The target is TusB, a sulfurtransferase complex subunit from Gammaproteobacteria: MLHLIFQSPIETAILERIDSGDVVIFLENAVLRILQNGSISNTLAQQIGDTRFCVLSYDIAVRGIVPNELVKGIEVIDYAELVELTVNNPVIQSWT

The starting design is an 86-residue minibinder: SREAYRRESAYADDPEMVELVDAFQDTVASDSGLDVNIAARPIEGGRHRQEFFDADGNLLRAYIIPGLSDKFLFLGQIAFLDFLRQ

The site centres on a target helix running through Y79, V83, T86 and V87, flanked by Y58, F6, E28 and P90. The binder meets it with its second and third helices. Every structure and effect on binding here is a computed estimate, with no measurement behind it. Each mutant makes replacements in the incumbent, the best binder so far.

## Mutant 1: A23→G

Binder A23, in helix 2, rests against target Y79 and A80. If we make A23→G, do we lose predicted affinity?

Result: Yes, it falls steeply, and no reliable bound arrangement emerges. Glycine removes a methyl group and loosens the backbone, which probably unsettles this interface helix.

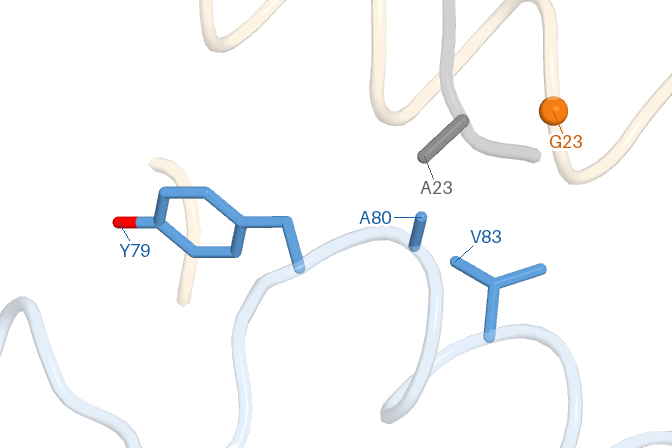
A23→G near target Y79, A80 and V83, with the old side chain gray, the new residue orange and target residues blue. Throughout, dashed lines are the polar contacts of just the one model drawn; the discussion ignores those that don't recur across predictions.

## Mutant 2: D31→Q/K71→M

Binder D31 in helix 2 touches target V87, while K71 in helix 3 lies against target F6 and forms a salt bridge with E28. Where does D31→Q/K71→M land relative to the incumbent?

Result: Far below it in predicted binding, with no dependable pose. Methionine cannot form the salt bridge, but either replacement could be responsible.

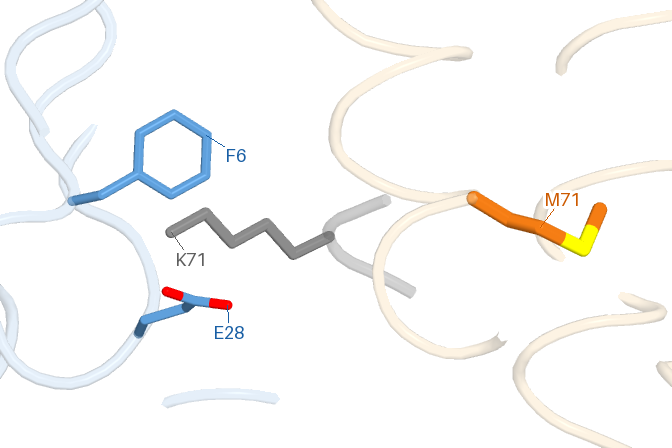
K71→M laid onto the earlier design's pose, beside target F6 and E28.

## Mutant 3: E19→N/L75→Q

Binder E19 in helix 2 leans on target Y79, and L75 in helix 3 on target F6. Is E19→N/L75→Q neutral for predicted binding?

Result: No, it is detrimental, and the binder's placement becomes uncertain. A polar amide may suit the phenyl ring less well than leucine does, though the shorter side chain at 19 could also contribute.

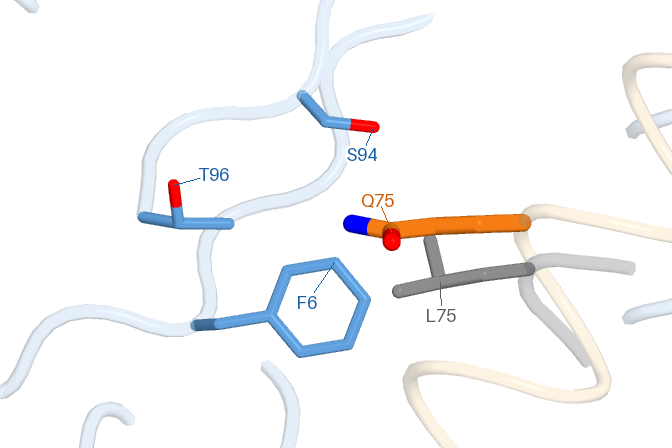
L75→Q with target F6, S94 and T96.

## Mutant 4: E16→D/F24→S

In binder helix 2, E16 meets target Y58 and F24 covers target V83. Does E16→D/F24→S raise, lower or preserve modelled binding?

Result: It lowers it sharply, leaving no trustworthy pose. Both side chains shrink, so lost reach and lost hydrophobic cover are plausible causes.

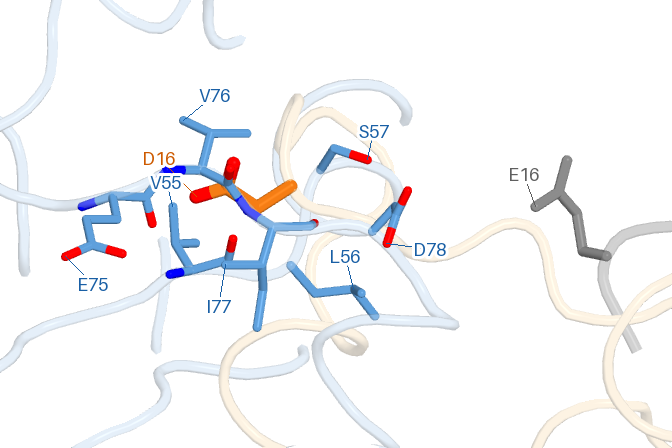
E16→D laid onto the earlier design's pose, near target V55 to S57 and E75 to D78.

## Mutant 5: L75→I

Binder L75 contacts target F6, and isoleucine has the same atoms differently arranged. Does L75→I cost predicted affinity?

Result: Yes, a great deal, and the binder finds no clear position. Isoleucine branches closer to the backbone and favors helices less, suggesting that hydrophobicity alone is insufficient here.

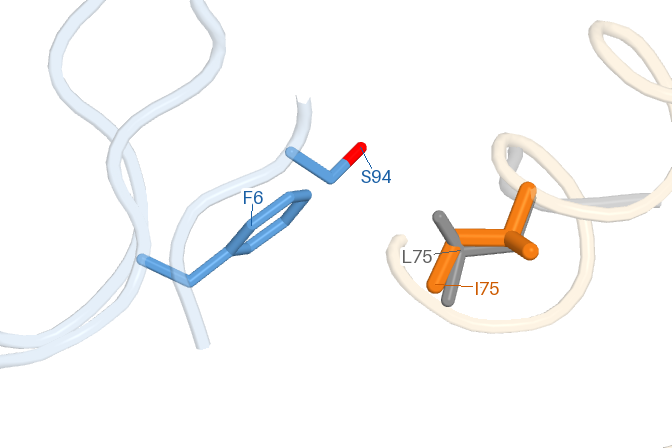
L75→I beside target F6 and S94.

## Mutant 6: F74→L

Binder F74, in helix 3, presses against target L4, L82 and T86. Where does F74→L stand against the incumbent?

Result: Far above it in predicted binding, so F74→L is carried forward. Leucine keeps only the contact with target L82, and binder A23 loses touch with target Y79 and A80. These losses do not explain the gain; perhaps the aromatic ring is too bulky for the helix to seat comfortably.

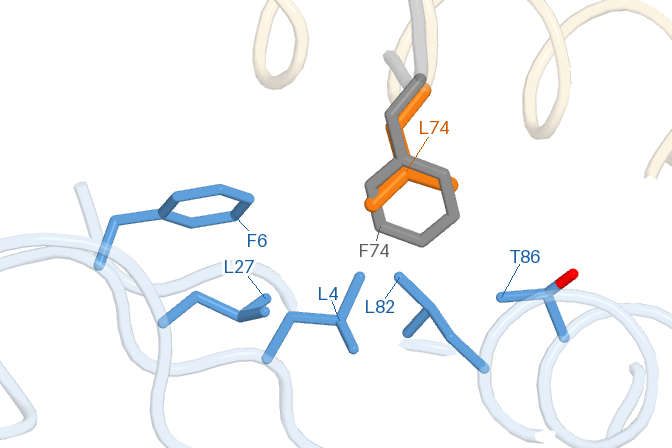
F74→L among target L4, F6, L27, L82 and T86.

## Mutant 7: E16→L/F24→I

Binder E16 now touches both target Y58 and Y79, and F24 still covers target V83. Is E16→L/F24→I a neutral change?

Result: No, it is predicted to be very harmful, with no convincing complex. Both new side chains are hydrophobic, so the loss may reflect shape or the missing carboxylate.

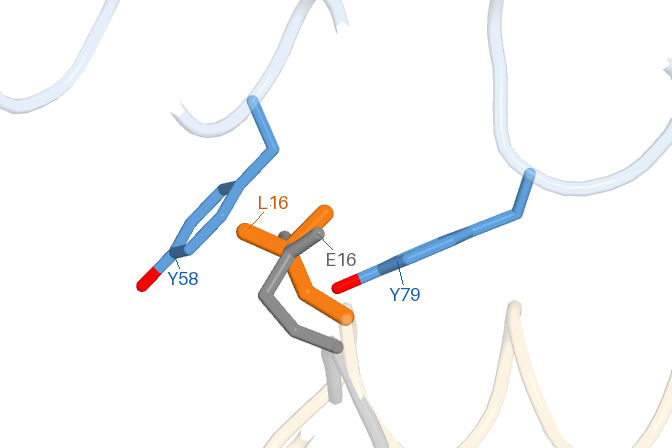
E16→L with target Y58 and Y79.

## Mutant 8: E16→L/L20→Q

Binder L20, a helical turn from E16, shares target Y79 with it, and E16 also reaches target Y58. Does E16→L/L20→Q strengthen, weaken or preserve predicted binding?

Result: It weakens it greatly, although both new residues keep those neighbours. Binder K71 gains a salt bridge to target E28, while binder E19 and A23 lose target Y79 and V83, respectively. Packing along helix 2 may suffer, but the two replacements' effects cannot be separated.

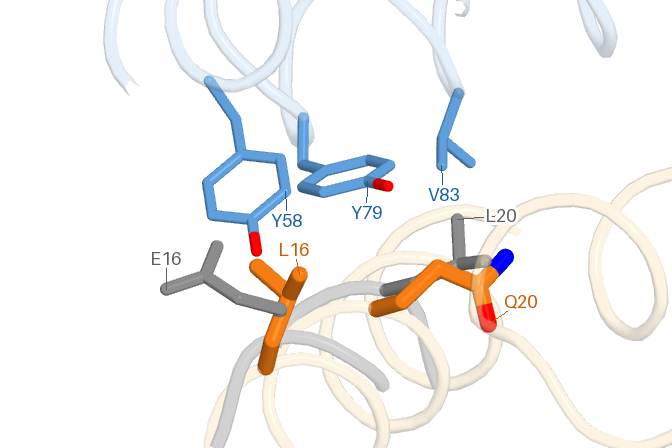
E16→L/L20→Q near target Y58, Y79 and V83.

## Mutant 9: L75→P

Binder L75 still sits against target F6. If we make L75→P, does computed affinity drop?

Result: Yes, severely, and no pose is well supported. Proline lacks the backbone hydrogen needed for helical hydrogen bonding and probably distorts helix 3.

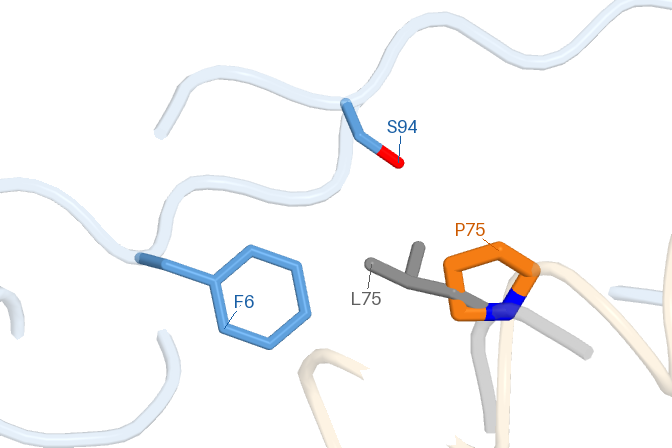
L75→P beside target F6 and S94.

## Mutant 10: S30→R/D31→K

In binder helix 2, S30 has no consistent partner and D31 touches target V87. Where does S30→R/D31→K land relative to the incumbent?

Result: Above it in predicted binding, and both replacements are kept. R30 and K31 each form a salt bridge with target E84, and K31 hydrogen-bonds to target N88. Long, positive side chains likely complement this acidic spot better than serine and aspartate, though the credit belongs to the pair.

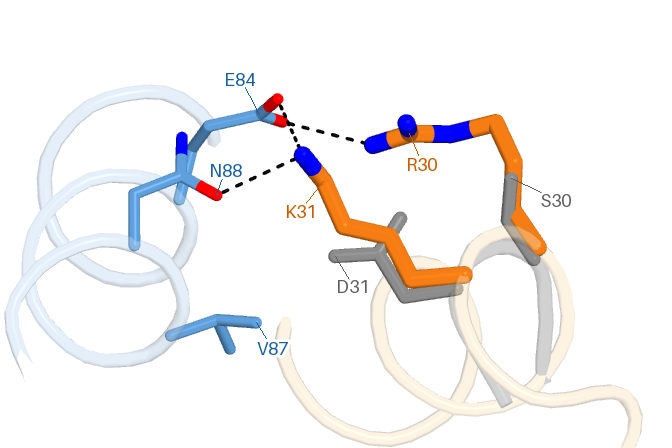
S30→R/D31→K with target E84, V87 and N88.

## Mutant 11: D82→L

Binder D82, in helix 3, only grazes target P90. Is D82→L neutral as far as binding goes?

Result: No, the prediction is much worse. Leucine makes the same glancing contact, so the interface offers no clear explanation.

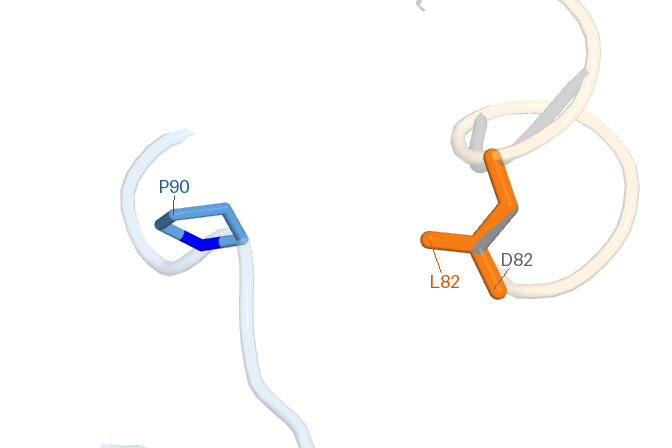
D82→L near target P90.

## Mutant 12: Y5→R/D13→N

Binder Y5 in helix 1 and D13 in a loop make no lasting contact with the target. Does Y5→R/D13→N raise, lower or preserve expected binding?

Result: It roughly preserves it, and the incumbent stays. Neither new residue engages the target, which probably explains the tolerance.

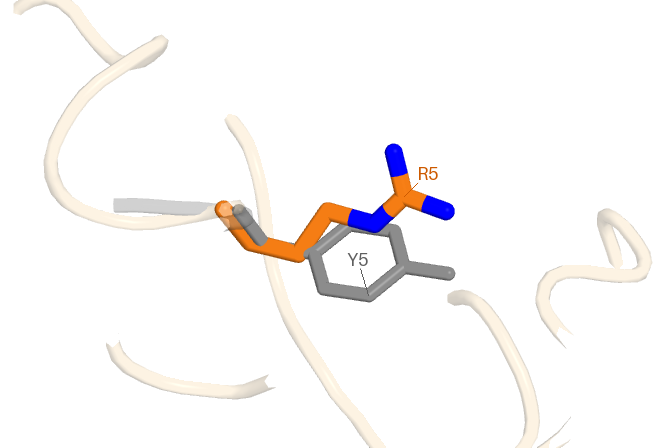
Y5→R, with no target residue close enough to draw.

## Mutant 13: T27→H/R85→F

Binder T27 in helix 2 fits against target V83 and V87. Binder R85 in helix 3 hydrogen-bonds to the backbone of target T86 and V87 and touches P90. Do we lose predicted affinity with T27→H/R85→F?

Result: Yes, heavily, and the binding geometry is unresolved. Phenylalanine cannot supply arginine's hydrogen bonds, and histidine may crowd the valines.

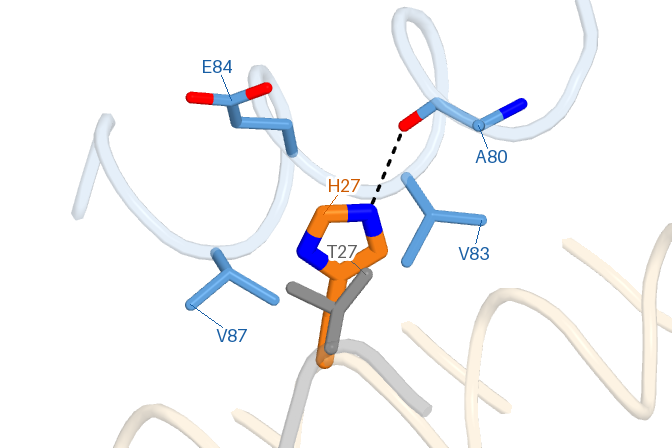
T27→H among target A80, V83, E84 and V87.

## Mutant 14: E16→S/F24→S

Binder E16 lies against target Y58 and Y79, and F24 against target V83. How does E16→S/F24→S compare with the incumbent?

Result: It falls far below in modelled binding. The serines keep the same neighbours, and binder T27 gains target E84, but such small polar groups presumably bury much less surface.

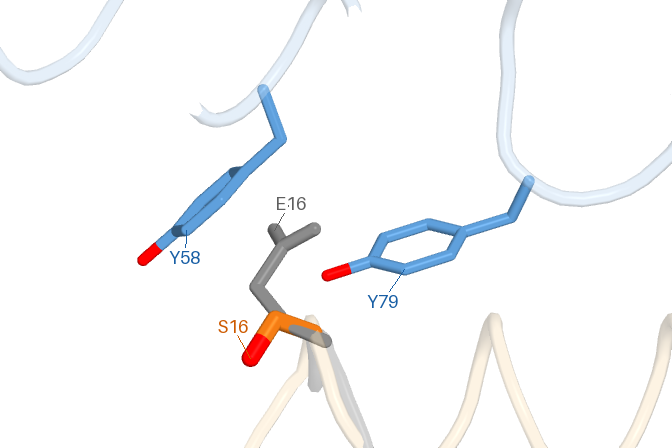
E16→S with target Y58 and Y79.

## Mutant 15: S32→L/D70→A

Binder S32 in helix 2 has no regular target contact, while D70 in helix 3 hydrogen-bonds to target Y79. Is S32→L/D70→A neutral for predicted binding?

Result: No, it is beneficial, and this mutant becomes the incumbent. L32 finds no steady partner, and A70 merely brushes target Y79. Binder A23 regains target A80, binder L74 loses target L82, and binder E16 comes near the like-charged target D59. Both new residues favor helices, which may outweigh the lost hydrogen bond, though neither is tested alone.

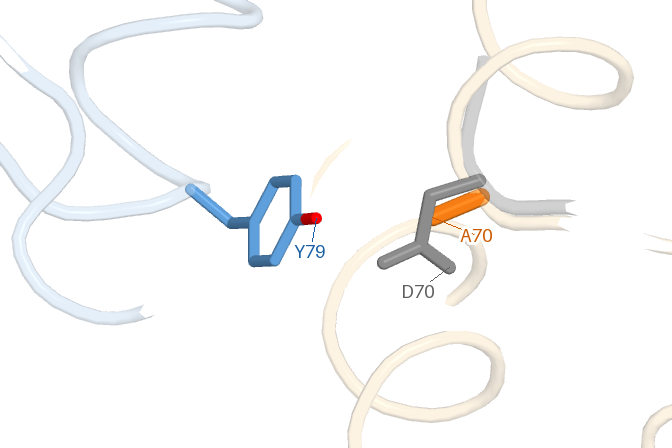
D70→A beside target Y79.

## Mutant 16: E19→K/D82→L

Binder E19 rests on target Y79, and D82 skims target P90. Does E19→K/D82→L raise, lower or maintain computed binding?

Result: It lowers it. Both contacts persist, but binder E16 loses a hydrogen bond to target Y79 along with its closeness to D59. Since D82→L is harmful alone in an earlier incumbent, the lysine need not be at fault.

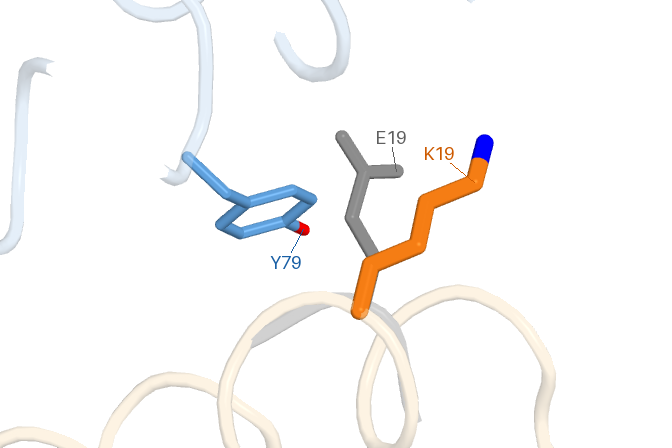
E19→K beside target Y79.

## Mutant 17: E16→I/K71→F

Binder E16 touches target Y58 and hydrogen-bonds to Y79, close to the acidic D59. Binder K71 lies along target F6, E28 and T96. If we make E16→I/K71→F, do we lose predicted affinity?

Result: Yes, it falls. I16 still touches both tyrosines but sheds the hydrogen bond along with the charge, and F71 misses target T96. Binder L32 and L74 gain contacts, while binder I78 loses target T86. The added hydrophobic packing apparently fails to repay these losses.

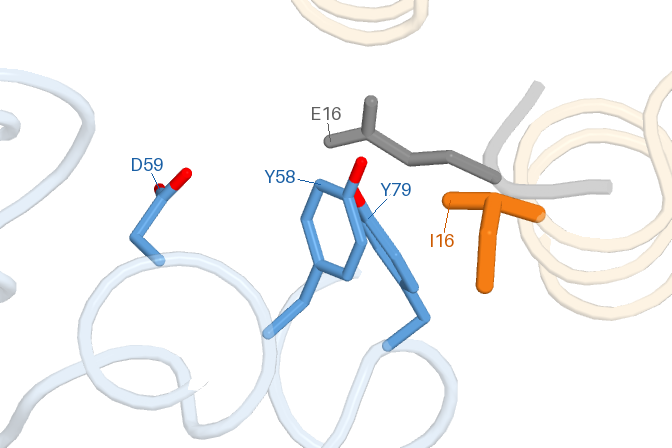
E16→I with target Y58, D59 and Y79.

## What the target wants

The best design is mutant 15, which carries S30→R/D31→K/S32→L/D70→A/F74→L and is predicted to bind far better than the start.

Its sequence is: SREAYRRESAYADDPEMVELVDAFQDTVARKLGLDVNIAARPIEGGRHRQEFFDADGNLLRAYIIPGLSAKFLLLGQIAFLDFLRQ

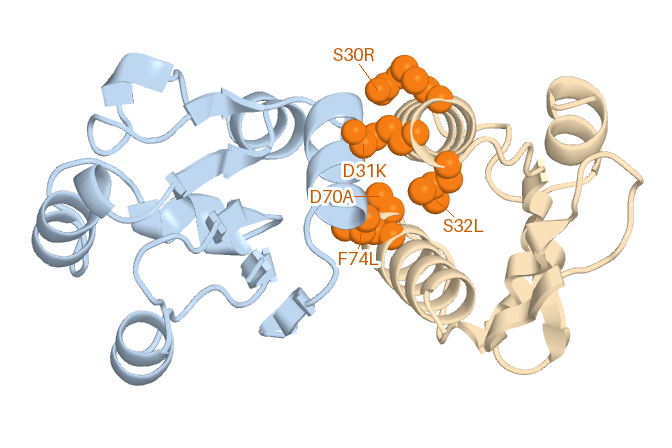
The final complex, with the target pale blue, the binder pale orange and side chains that differ from the start as orange spheres.

On binder helix 2, the predictions favor close packing along the target helix: E16, E19 and L20 around target Y79, then A23, F24 and T27 around target V83. Alanine is strongly preferred to glycine at 23. Every mutant replacing E16 or F24 fares worse, although neither is changed alone. Positive residues at binder 30 and 31 are favored together, with R30 finally pairing with target E84 and K31 hydrogen-bonding to target N88.

On binder helix 3, the predictions favor leucine over phenylalanine at 74, and leucine at 75, even though neither keeps a steady contact in the final complex. The contacts come from K71 along target F6 and E28, the hydrophobic I78 and L81 around target T86, and R85 donating hydrogen bonds to the target backbone. A70 is favored in combination with L32 on helix 2.

The predictions argue against helix-breaking residues in either helix, isoleucine at binder 75, leucine at binder 82, and shrinking binder 16 and 24 together.